Client: The target is a DUF3253 domain-containing protein, or possibly one domain of it: MTTILHSPTLDSILMVEEALQHMNYPKKTELWKALPKKMMYQTFCLIIDYLEQSGKLLMDKDGRIVWTWNPTMIKKIQKPGVKLR
The starting antibody Fv, numbered sequentially along each chain, is: VH: DVQLQESGPSLVKPSQTLSLTCSVTGDSVTSDSWSWIRKFPGNRLEYMGYVGKRGWIYYNPSLKSRISITRDTSKNQYYLDLNSVTTEDTATYYCANHPLKYWGQGTLVTVSA VL: DIVLTQSPATLSVTPGNSVSLSCRASQSIYQYLHWYQQKSHESPRLLIKFANTLESGIPSRFSGSGSGTDFTLSINSVETEDFGMYFCQQALLLPHTFGGGTKLEIK

Computed backbone of the complex, before any changes:
């Protein structure tokens, strides 16, 4: 059976981010099973790949996820005269 | 500071729906994730679920067929409905934020005929 | 679900003495364990997060240690206000789970 892969919506990406922040070190499958709204695993893997490539998470050698987004760190590296939106 | 307060009936008959309200003050219900937790007689605690900042809802799989969590941003409240209750649902129900730092005072709900 | 087993169920202590409370997990939860205190007729109060980090506003006589499956909450020189229930909570996975509690009571 051929599964049609749909591009993730922004809302689905944000849902995954939010669920991940309620856990601390899940495997991909553990996070996927705990999502508020079901999604195809292939779509979920695209979201995880996107978040990893964008620097918001890391996969360790055991296949577990570490959330690495730190808005407080961004504020600390702001310099006088640099305008952020 | 953030304050949470549970409200609702203290007595519910078996097979009915247990309905509770959590009123949030000192913060917007959309600025955090908000949870329901219950404590049974004998001090066993159970995490029931949350509503997230964007309105996504997690349910503990043990309750998924019976539980509903919703929110009303205009009233700054979120709600618990637990369907088809039995005496085993008798517990003190708490609302709390993520990461379970601010808790309501708790409300005892007794399920009995 | 991850099971947390707390021991002892009840611990009697004279104020001024020190105590240790145990929480054991059914699988490794790394450092992702929180400790709560609950006094009679009160809501739970977060004491220790991530096994060993003291929450703001909690007295320094409280401390936490351990990782993996075995965790300890220590209270140095117990005060009368410390009597009540103590719960551990794992924060590794959803659903979060809690231990059965330890009652700390006056001897």
């Amino acid at each position: 059976m051929t599964t049609i892969l749909h591009s993730p919506t922004l809302d689905s990406i944000l849902m995954v981010e939010e669920a991940l922040q309620h856990m601390n070190y899940p495997k991909k499958t553990e996070l996927w099973k705990a999502l508020p709204k079901k999604m195809m695993y292939q779509t979920f893997c695209l979201i995880i790949d996107y978040l990893e490539q964008s620097g918001k998470l890391l996969m360790d050698k055991d296949g577990r996820i570490v959330w690495t987004w730190n808005p407080t760190m961004i504020k600390k590296i702001q310099k006088p005269g640099v305008k952020l939106r | 500071d953030v304050q949470l307060q549970e409200s609702g009936p203290s007595l519910v008959k078996p097979s009915q729906t247990l309905s509770l309200t959590c009123s949030v003050t000192g913060d917007s219900v959309t600025s955090d994730s908000w949870s329901w937790i219950r404590k049974f007689p004998g001090n066993r605690l159970e995490y029931m679920g949350y509503v997230g900042k964007r309105g996504w809802i997690y349910y503990n799989p043990s309750l998924k067929s019976r539980i509903s969590i919703t929110r009303d941003t205009s009233k700054n409240q979120y709600y618990l409905d637990l369907n088809s209750v039995t005496t085993e649902d008798t517990a003190t129900y708490y609302c709390a934020n993520h990461p379970l730092k601010y808790w309501g005072q708790g409300t005892l709900v007794t399920v009995s005929a | 679900d991850i099971v947390l087993t707390q021991s002892p169920a009840t611990l009697s202590v004279t104020p001024g003495n020190s105590v240790s409370l145990s929480c054991r997990a059914s699988q490794s939860i790394y450092q992702y364990l929180h400790w709560y205190q609950q006094k009679s007729h009160e809501s739970p109060r977060l004491l220790i997060k991530f096994a060993n980090t003291l929450e703001s506003g909690i007295p320094s006589r409280f401390s936490g240690s351990g990782s993996g499956t075995d965790f300890t909450l220590s209270i140095n020189s117990v005060e009368t206000e410390d009597f009540g229930m103590y719960f551990c909570q794992q924060a590794l996975l959803l659903p979060h789970t809690f231990g059965g509690g330890t009652k700390l009571e006056i001897k």
How does it sit?

Consultant: Heavy CDR-H2 lies against a helical stretch of the target, including Leu14, Met15 and Glu18. Both chains surround target His22, while light CDR-L1 and CDR-L3 meet the loop carrying target Asn24 and Tyr25. All structures and outcomes here are computed, not measured.

Client: True or false: with threonine in place of light Tyr30, predicted binding falls below the starting design's.

Consultant: True, far below. This CDR-L1 tyrosine rests against target Tyr25, and the mutant has no reliable pose. Threonine is probably too short to replace the ring.

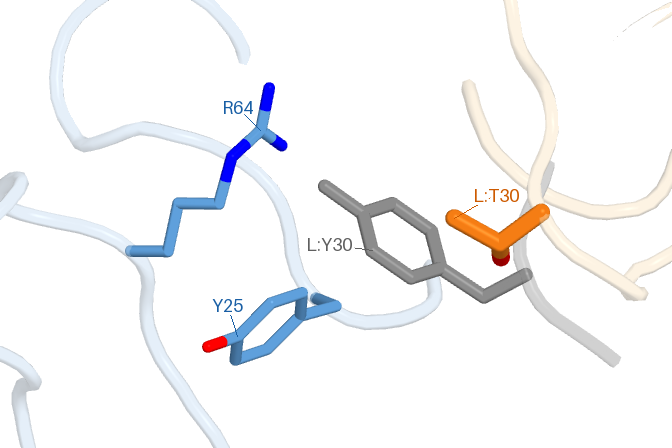
Threonine in place of light Tyr30 near target Tyr25 and Arg64, with old side chains gray, new ones orange and target residues blue. In every panel, a dashed line is a polar contact in that particular model; the text goes by what most predictions agree on, which may be fewer bonds.

Client: Is the mutant with asparagine in place of light Tyr32 and valine in place of light Phe50 worse?

Consultant: Yes, far worse in prediction, with no dependable pose. Tyr32 covers target Asn24 and Tyr25, while Phe50 in CDR-L2 only grazes Asn24. Losing Tyr32 seems the likelier cause, but neither swap is isolated.

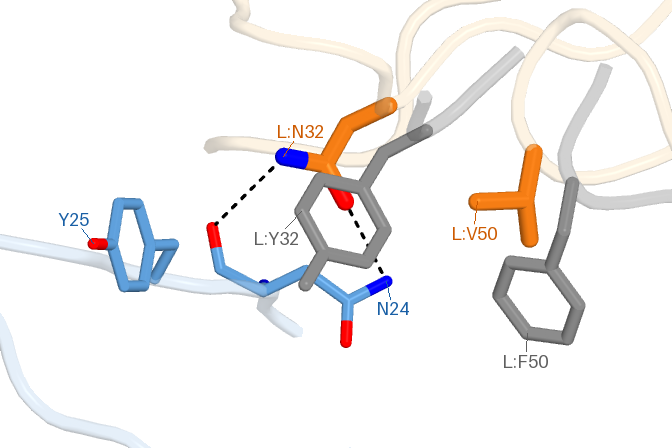
Asparagine in place of light Tyr32 and valine in place of light Phe50, near target Asn24 and Tyr25.

Client: Would glutamine in place of light Tyr30 be preferred?

Consultant: No, the starting design is predicted to bind far better. Again no convincing pose emerges. Glutamine reaches farther than threonine, so target Tyr25 may need a flat aromatic partner.

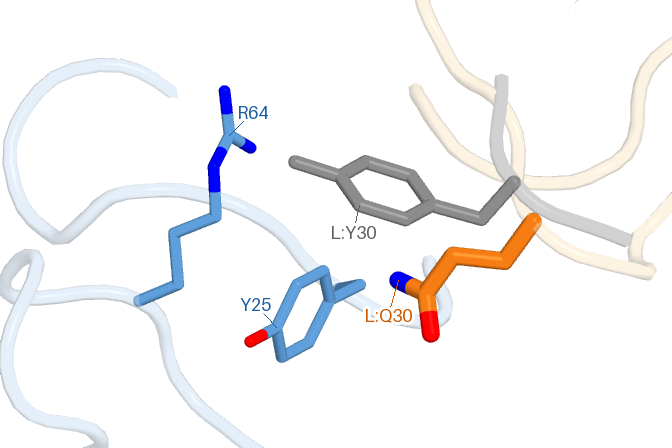
Glutamine in place of light Tyr30, near target Tyr25 and Arg64.

Client: True or false: tyrosine in place of heavy Arg54, with aspartate in place of light Ala91, weakens predicted binding.

Consultant: False; it improves, making this the running best. Tyr54 keeps arginine's contact with target Leu14 and adds packing and a backbone hydrogen bond to target Glu18. Asp91 in CDR-L3 extends alanine's backbone bond to target Asn24 into a network including its side chain. Heavy Trp56 also gains hydrogen bonds, though heavy Tyr58 loosens from target Ala34. Either swap could be responsible.

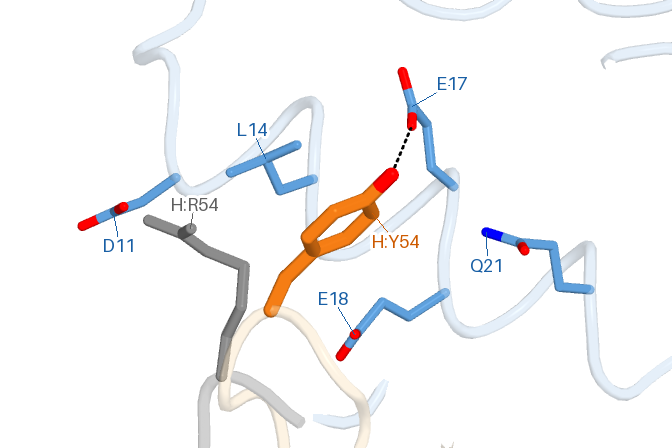
Tyrosine in place of heavy Arg54, near target Leu14 and Glu18.

Client: Is the mutant with alanine in place of heavy Tyr54 and glutamate in place of light Tyr30 worse than the running best?

Consultant: Yes, its modelled binding is far worse. Ala54 retains the Leu14 contact and backbone bond but stops packing against target Glu18. Glu30 still touches target Tyr25 and forms a salt bridge with target Arg64, which Tyr30 now packs against and hydrogen-bonds. The charge pair apparently cannot offset losing both rings.

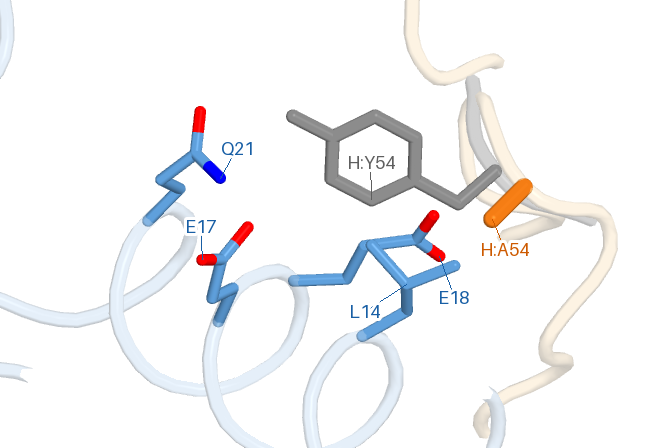
Alanine in place of heavy Tyr54, near target Leu14 and Glu18.

Client: Would histidine in place of light Leu92 be preferred?

Consultant: No, predictions strongly favor the running best. This CDR-L3 leucine lies against target Tyr25 and bonds backbone to backbone with target Asn24. The mutant has no trustworthy pose, so contacts cannot explain the loss.

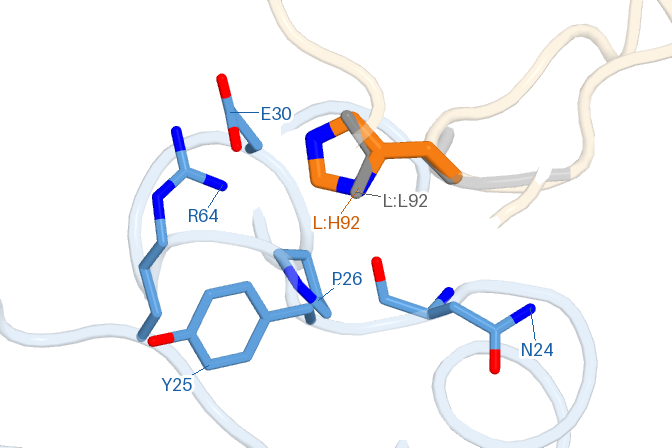
Histidine in place of light Leu92, laid onto the earlier pose near target Asn24 and Tyr25.

Client: True or false: arginine in place of heavy Gly52, with tyrosine in place of heavy Trp56, lowers predicted binding.

Consultant: True, sharply, and the pose is uncertain. Gly52 just brushes target Glu18, so arginine may not fit. Trp56 spans target Asp11, Leu14, Met15 and Lys37, and its replacement could also contribute.

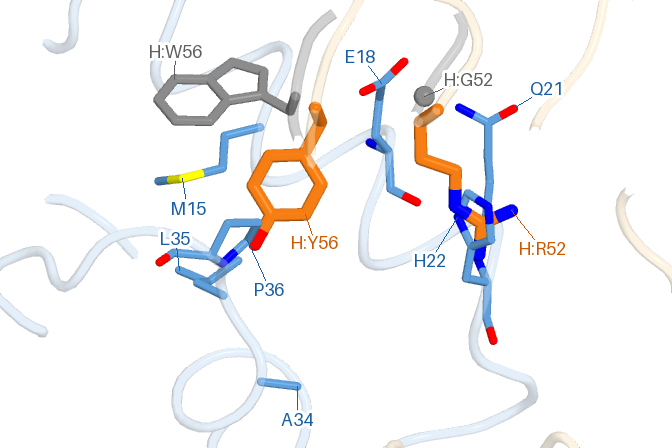
Arginine in place of heavy Gly52 and tyrosine in place of heavy Trp56, laid onto the earlier pose near target Met15 and Glu18.

Client: Is the mutant with arginine in place of light Tyr32 and methionine in place of light Leu94 worse?

Consultant: Yes, it is predicted to bind worse, in a different pose. Arg32 leaves target Asn24 and Tyr25 for the backbone of target Trp69. Met94 keeps leucine's contact with target His22, loses target Met23 and Ala34, and gains a backbone bond to Asn24. The original packing may help hold the orientation.

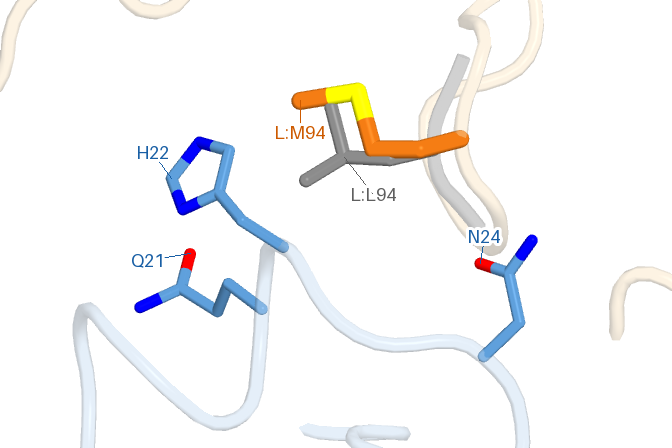
Methionine in place of light Leu94 near target Gln21, His22 and Asn24, with the old binder laid onto the new pose.

Client: Would isoleucine in place of heavy Trp56, with tryptophan in place of heavy Tyr58, be preferred?

Consultant: Yes, it is expected to bind better and becomes the running best. Ile56 gives up tryptophan's hydrogen bonds and its reach to target Asp11 and Lys37, but fits against target Leu14, Met15 and Glu18. Where Tyr58 hardly reaches, Trp58 hydrogen-bonds to target Ala34's backbone and rests on target Pro36. Moving the large ring along CDR-H2 plausibly suits both patches, though the swaps share the credit.

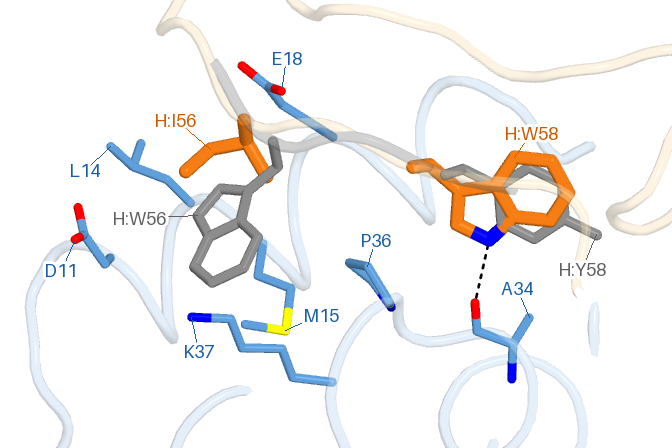
Isoleucine in place of heavy Trp56 and tryptophan in place of heavy Tyr58, near target Leu14, Met15, Ala34 and Pro36.

Client: True or false: arginine in place of heavy Ser33, with serine in place of heavy Gly55, reduces predicted binding.

Consultant: True, greatly, and no clear pose remains. Ser33 in CDR-H1 hydrogen-bonds to target His22, where arginine may be too bulky. Gly55 only skims target Glu18, but its flexibility could matter to the loop.

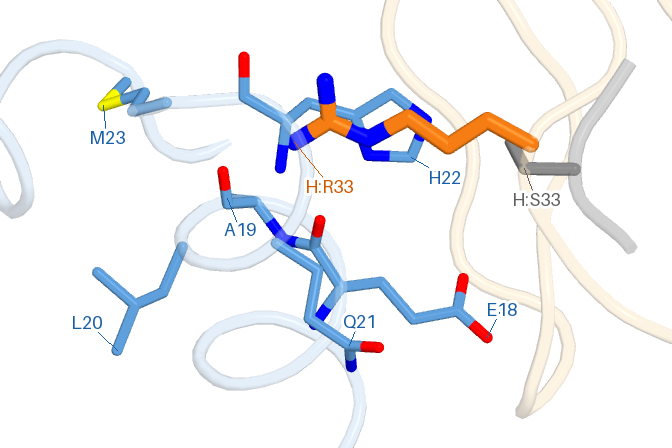
Arginine in place of heavy Ser33, laid onto the earlier pose near target His22.

Client: Is the mutant with phenylalanine in place of heavy Tyr50 and isoleucine in place of light Tyr32 worse?

Consultant: Yes, much worse as modelled. Phe50 still meets target His22 but lacks the hydroxyl that bonds to target Ala19's backbone. Ile32 keeps target Asn24 but loses target Tyr25. Either loss could matter, and a new backbone bond from heavy Ile56 to target Glu18 does not compensate.

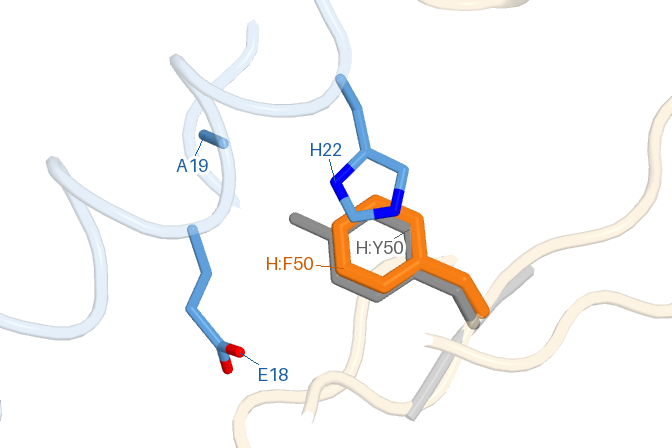
Phenylalanine in place of heavy Tyr50, near target Ala19 and His22.

Client: Would histidine in place of light Leu92 be preferred, now that heavy Ile56 and Trp58 are present?

Consultant: Yes, predicted binding improves, giving a new running best. His92 drops leucine's packing against target Tyr25, keeps the backbone pairing with target Asn24, and adds a side-chain hydrogen bond to that residue's backbone. That bond may help, but the same swap fares badly without those heavy-chain changes. Its value seems to depend on context, for reasons the contacts leave open.

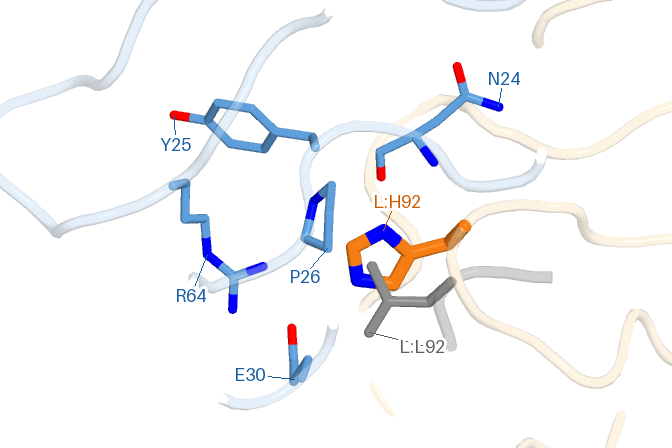
Histidine in place of light Leu92, near target Asn24 and Tyr25.

Client: True or false: tyrosine in place of heavy Gly52, with methionine in place of heavy Ile57, weakens predicted binding.

Consultant: True, by a wide margin. Tyr52 gains packing against target Glu18 and Gln21 and a hydrogen bond to Gln21, while position 57 still only grazes target Pro36. But the pose shifts, breaking hydrogen bonds from heavy Tyr50, Tyr54 and Trp58. As with arginine, bulk at 52 probably crowds the interface.

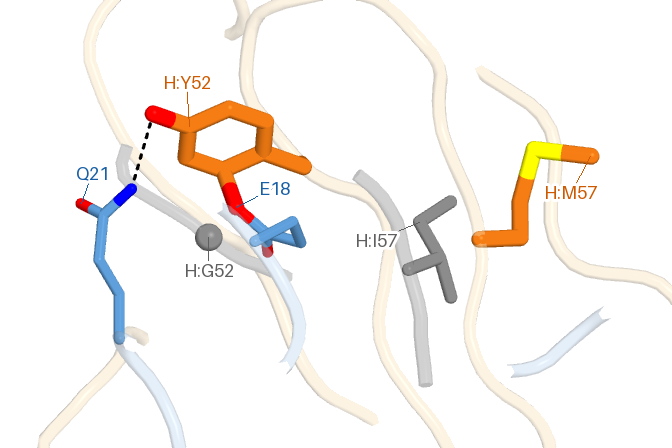
Tyrosine in place of heavy Gly52 and methionine in place of heavy Ile57, with target Glu18 and Gln21.

Client: Is the mutant with isoleucine in place of heavy Tyr54 and valine in place of light Leu93 worse?

Consultant: Yes, computed binding is worse. Ile54 preserves tyrosine's contacts. The shorter Val93 keeps target Met23 and Glu30 but misses target Pro26, and heavy Tyr50 loses its bond to target Ala19. Those losses may explain it, without clearing either swap.

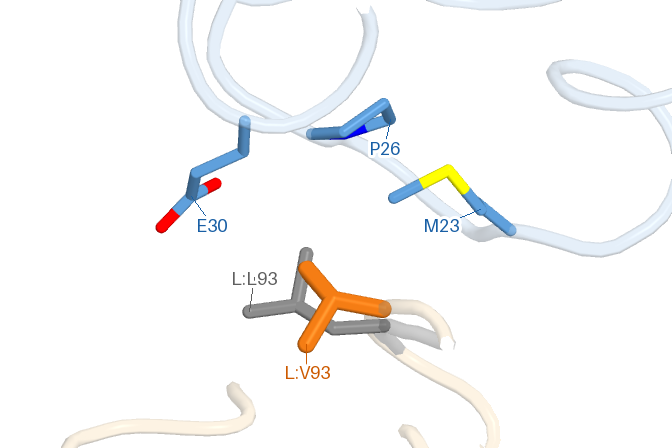
Valine in place of light Leu93, near target Met23, Pro26 and Glu30.

Client: Would tyrosine in place of heavy Lys53, with valine in place of heavy Ile57, be preferred?

Consultant: No; predicted binding is about equal, so the running best stays. Tyr53 adds contact with target Gln21 and keeps the bond to target Glu18, which uses the binder's backbone and presumably tolerates different side chains. Val57, like isoleucine, scarcely meets target Pro36.

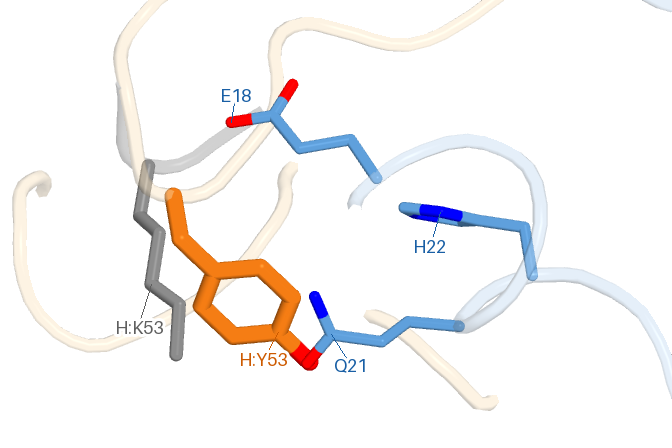
Tyrosine in place of heavy Lys53, near target Glu18 and Gln21.

Client: True or false: glutamine in place of heavy Pro99, with arginine in place of light Tyr32, lowers predicted binding.

Consultant: True, severely. Neither residue at 99 in CDR-H3 contacts the target steadily, though proline may shape the loop. Arg32 touches target Asn24 but loses target Tyr25, and light Asp91 loses its hydrogen bonds to Asn24. Tyr32 may support that network.

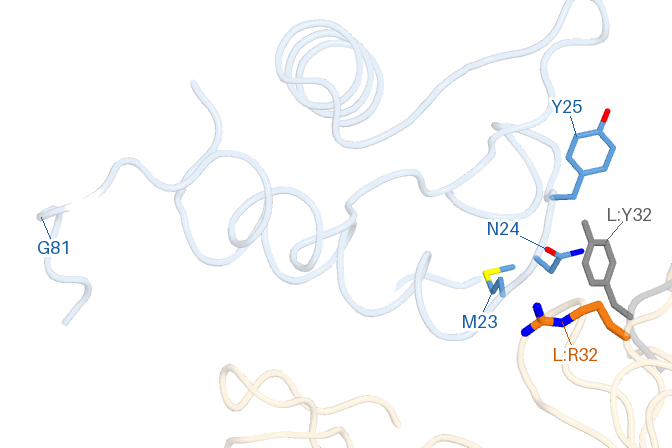
Arginine in place of light Tyr32, near target Asn24 and Tyr25.

Client: Which design is best overall?

Consultant: The one carrying heavy Tyr54, Ile56 and Trp58 with light Asp91 and His92. It is predicted to bind far better than the start, with a confidently modelled interface.
Its sequence is: VH: DVQLQESGPSLVKPSQTLSLTCSVTGDSVTSDSWSWIRKFPGNRLEYMGYVGKYGIIWYNPSLKSRISITRDTSKNQYYLDLNSVTTEDTATYYCANHPLKYWGQGTLVTVSA VL: DIVLTQSPATLSVTPGNSVSLSCRASQSIYQYLHWYQQKSHESPRLLIKFANTLESGIPSRFSGSGSGTDFTLSINSVETEDFGMYFCQQDHLLPHTFGGGTKLEIK

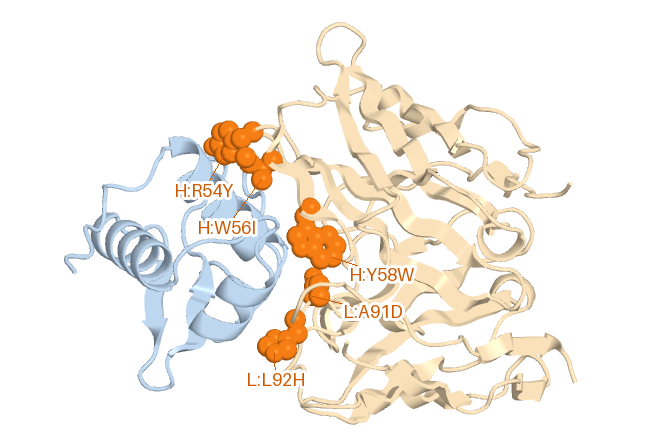
The final complex, with the target pale blue, the binder pale orange and side chains differing from the start as orange spheres.

Client: What does this target want from a binder?

Consultant: Along the target's helix, predictions favor heavy Tyr54 and compact, hydrophobic Ile56 against Leu14, Met15 and Glu18, with a large ring at heavy 58 reaching target Ala34 and Pro36. Around target His22, they favor keeping small, polar heavy Ser33, heavy Tyr50 with its hydroxyl, heavy His98 and light His96.

At the target's Asn24 and Tyr25 loop, they favor tyrosines at light 30 and 32 and hydrogen-bonding side chains at light 91 and 92, with His92 helping only alongside heavy Ile56 and Trp58. Leucines at light 93 and 94 cover target Met23. Heavy 53 and 57 appear tolerant.

Since most swaps come paired, individual preferences are tentative. Still, predictions argue against bulk at heavy 33 or 52, removing either CDR-L1 tyrosine ring, or gaining a contact at the expense of established hydrogen bonds around target Ala19 and Asn24.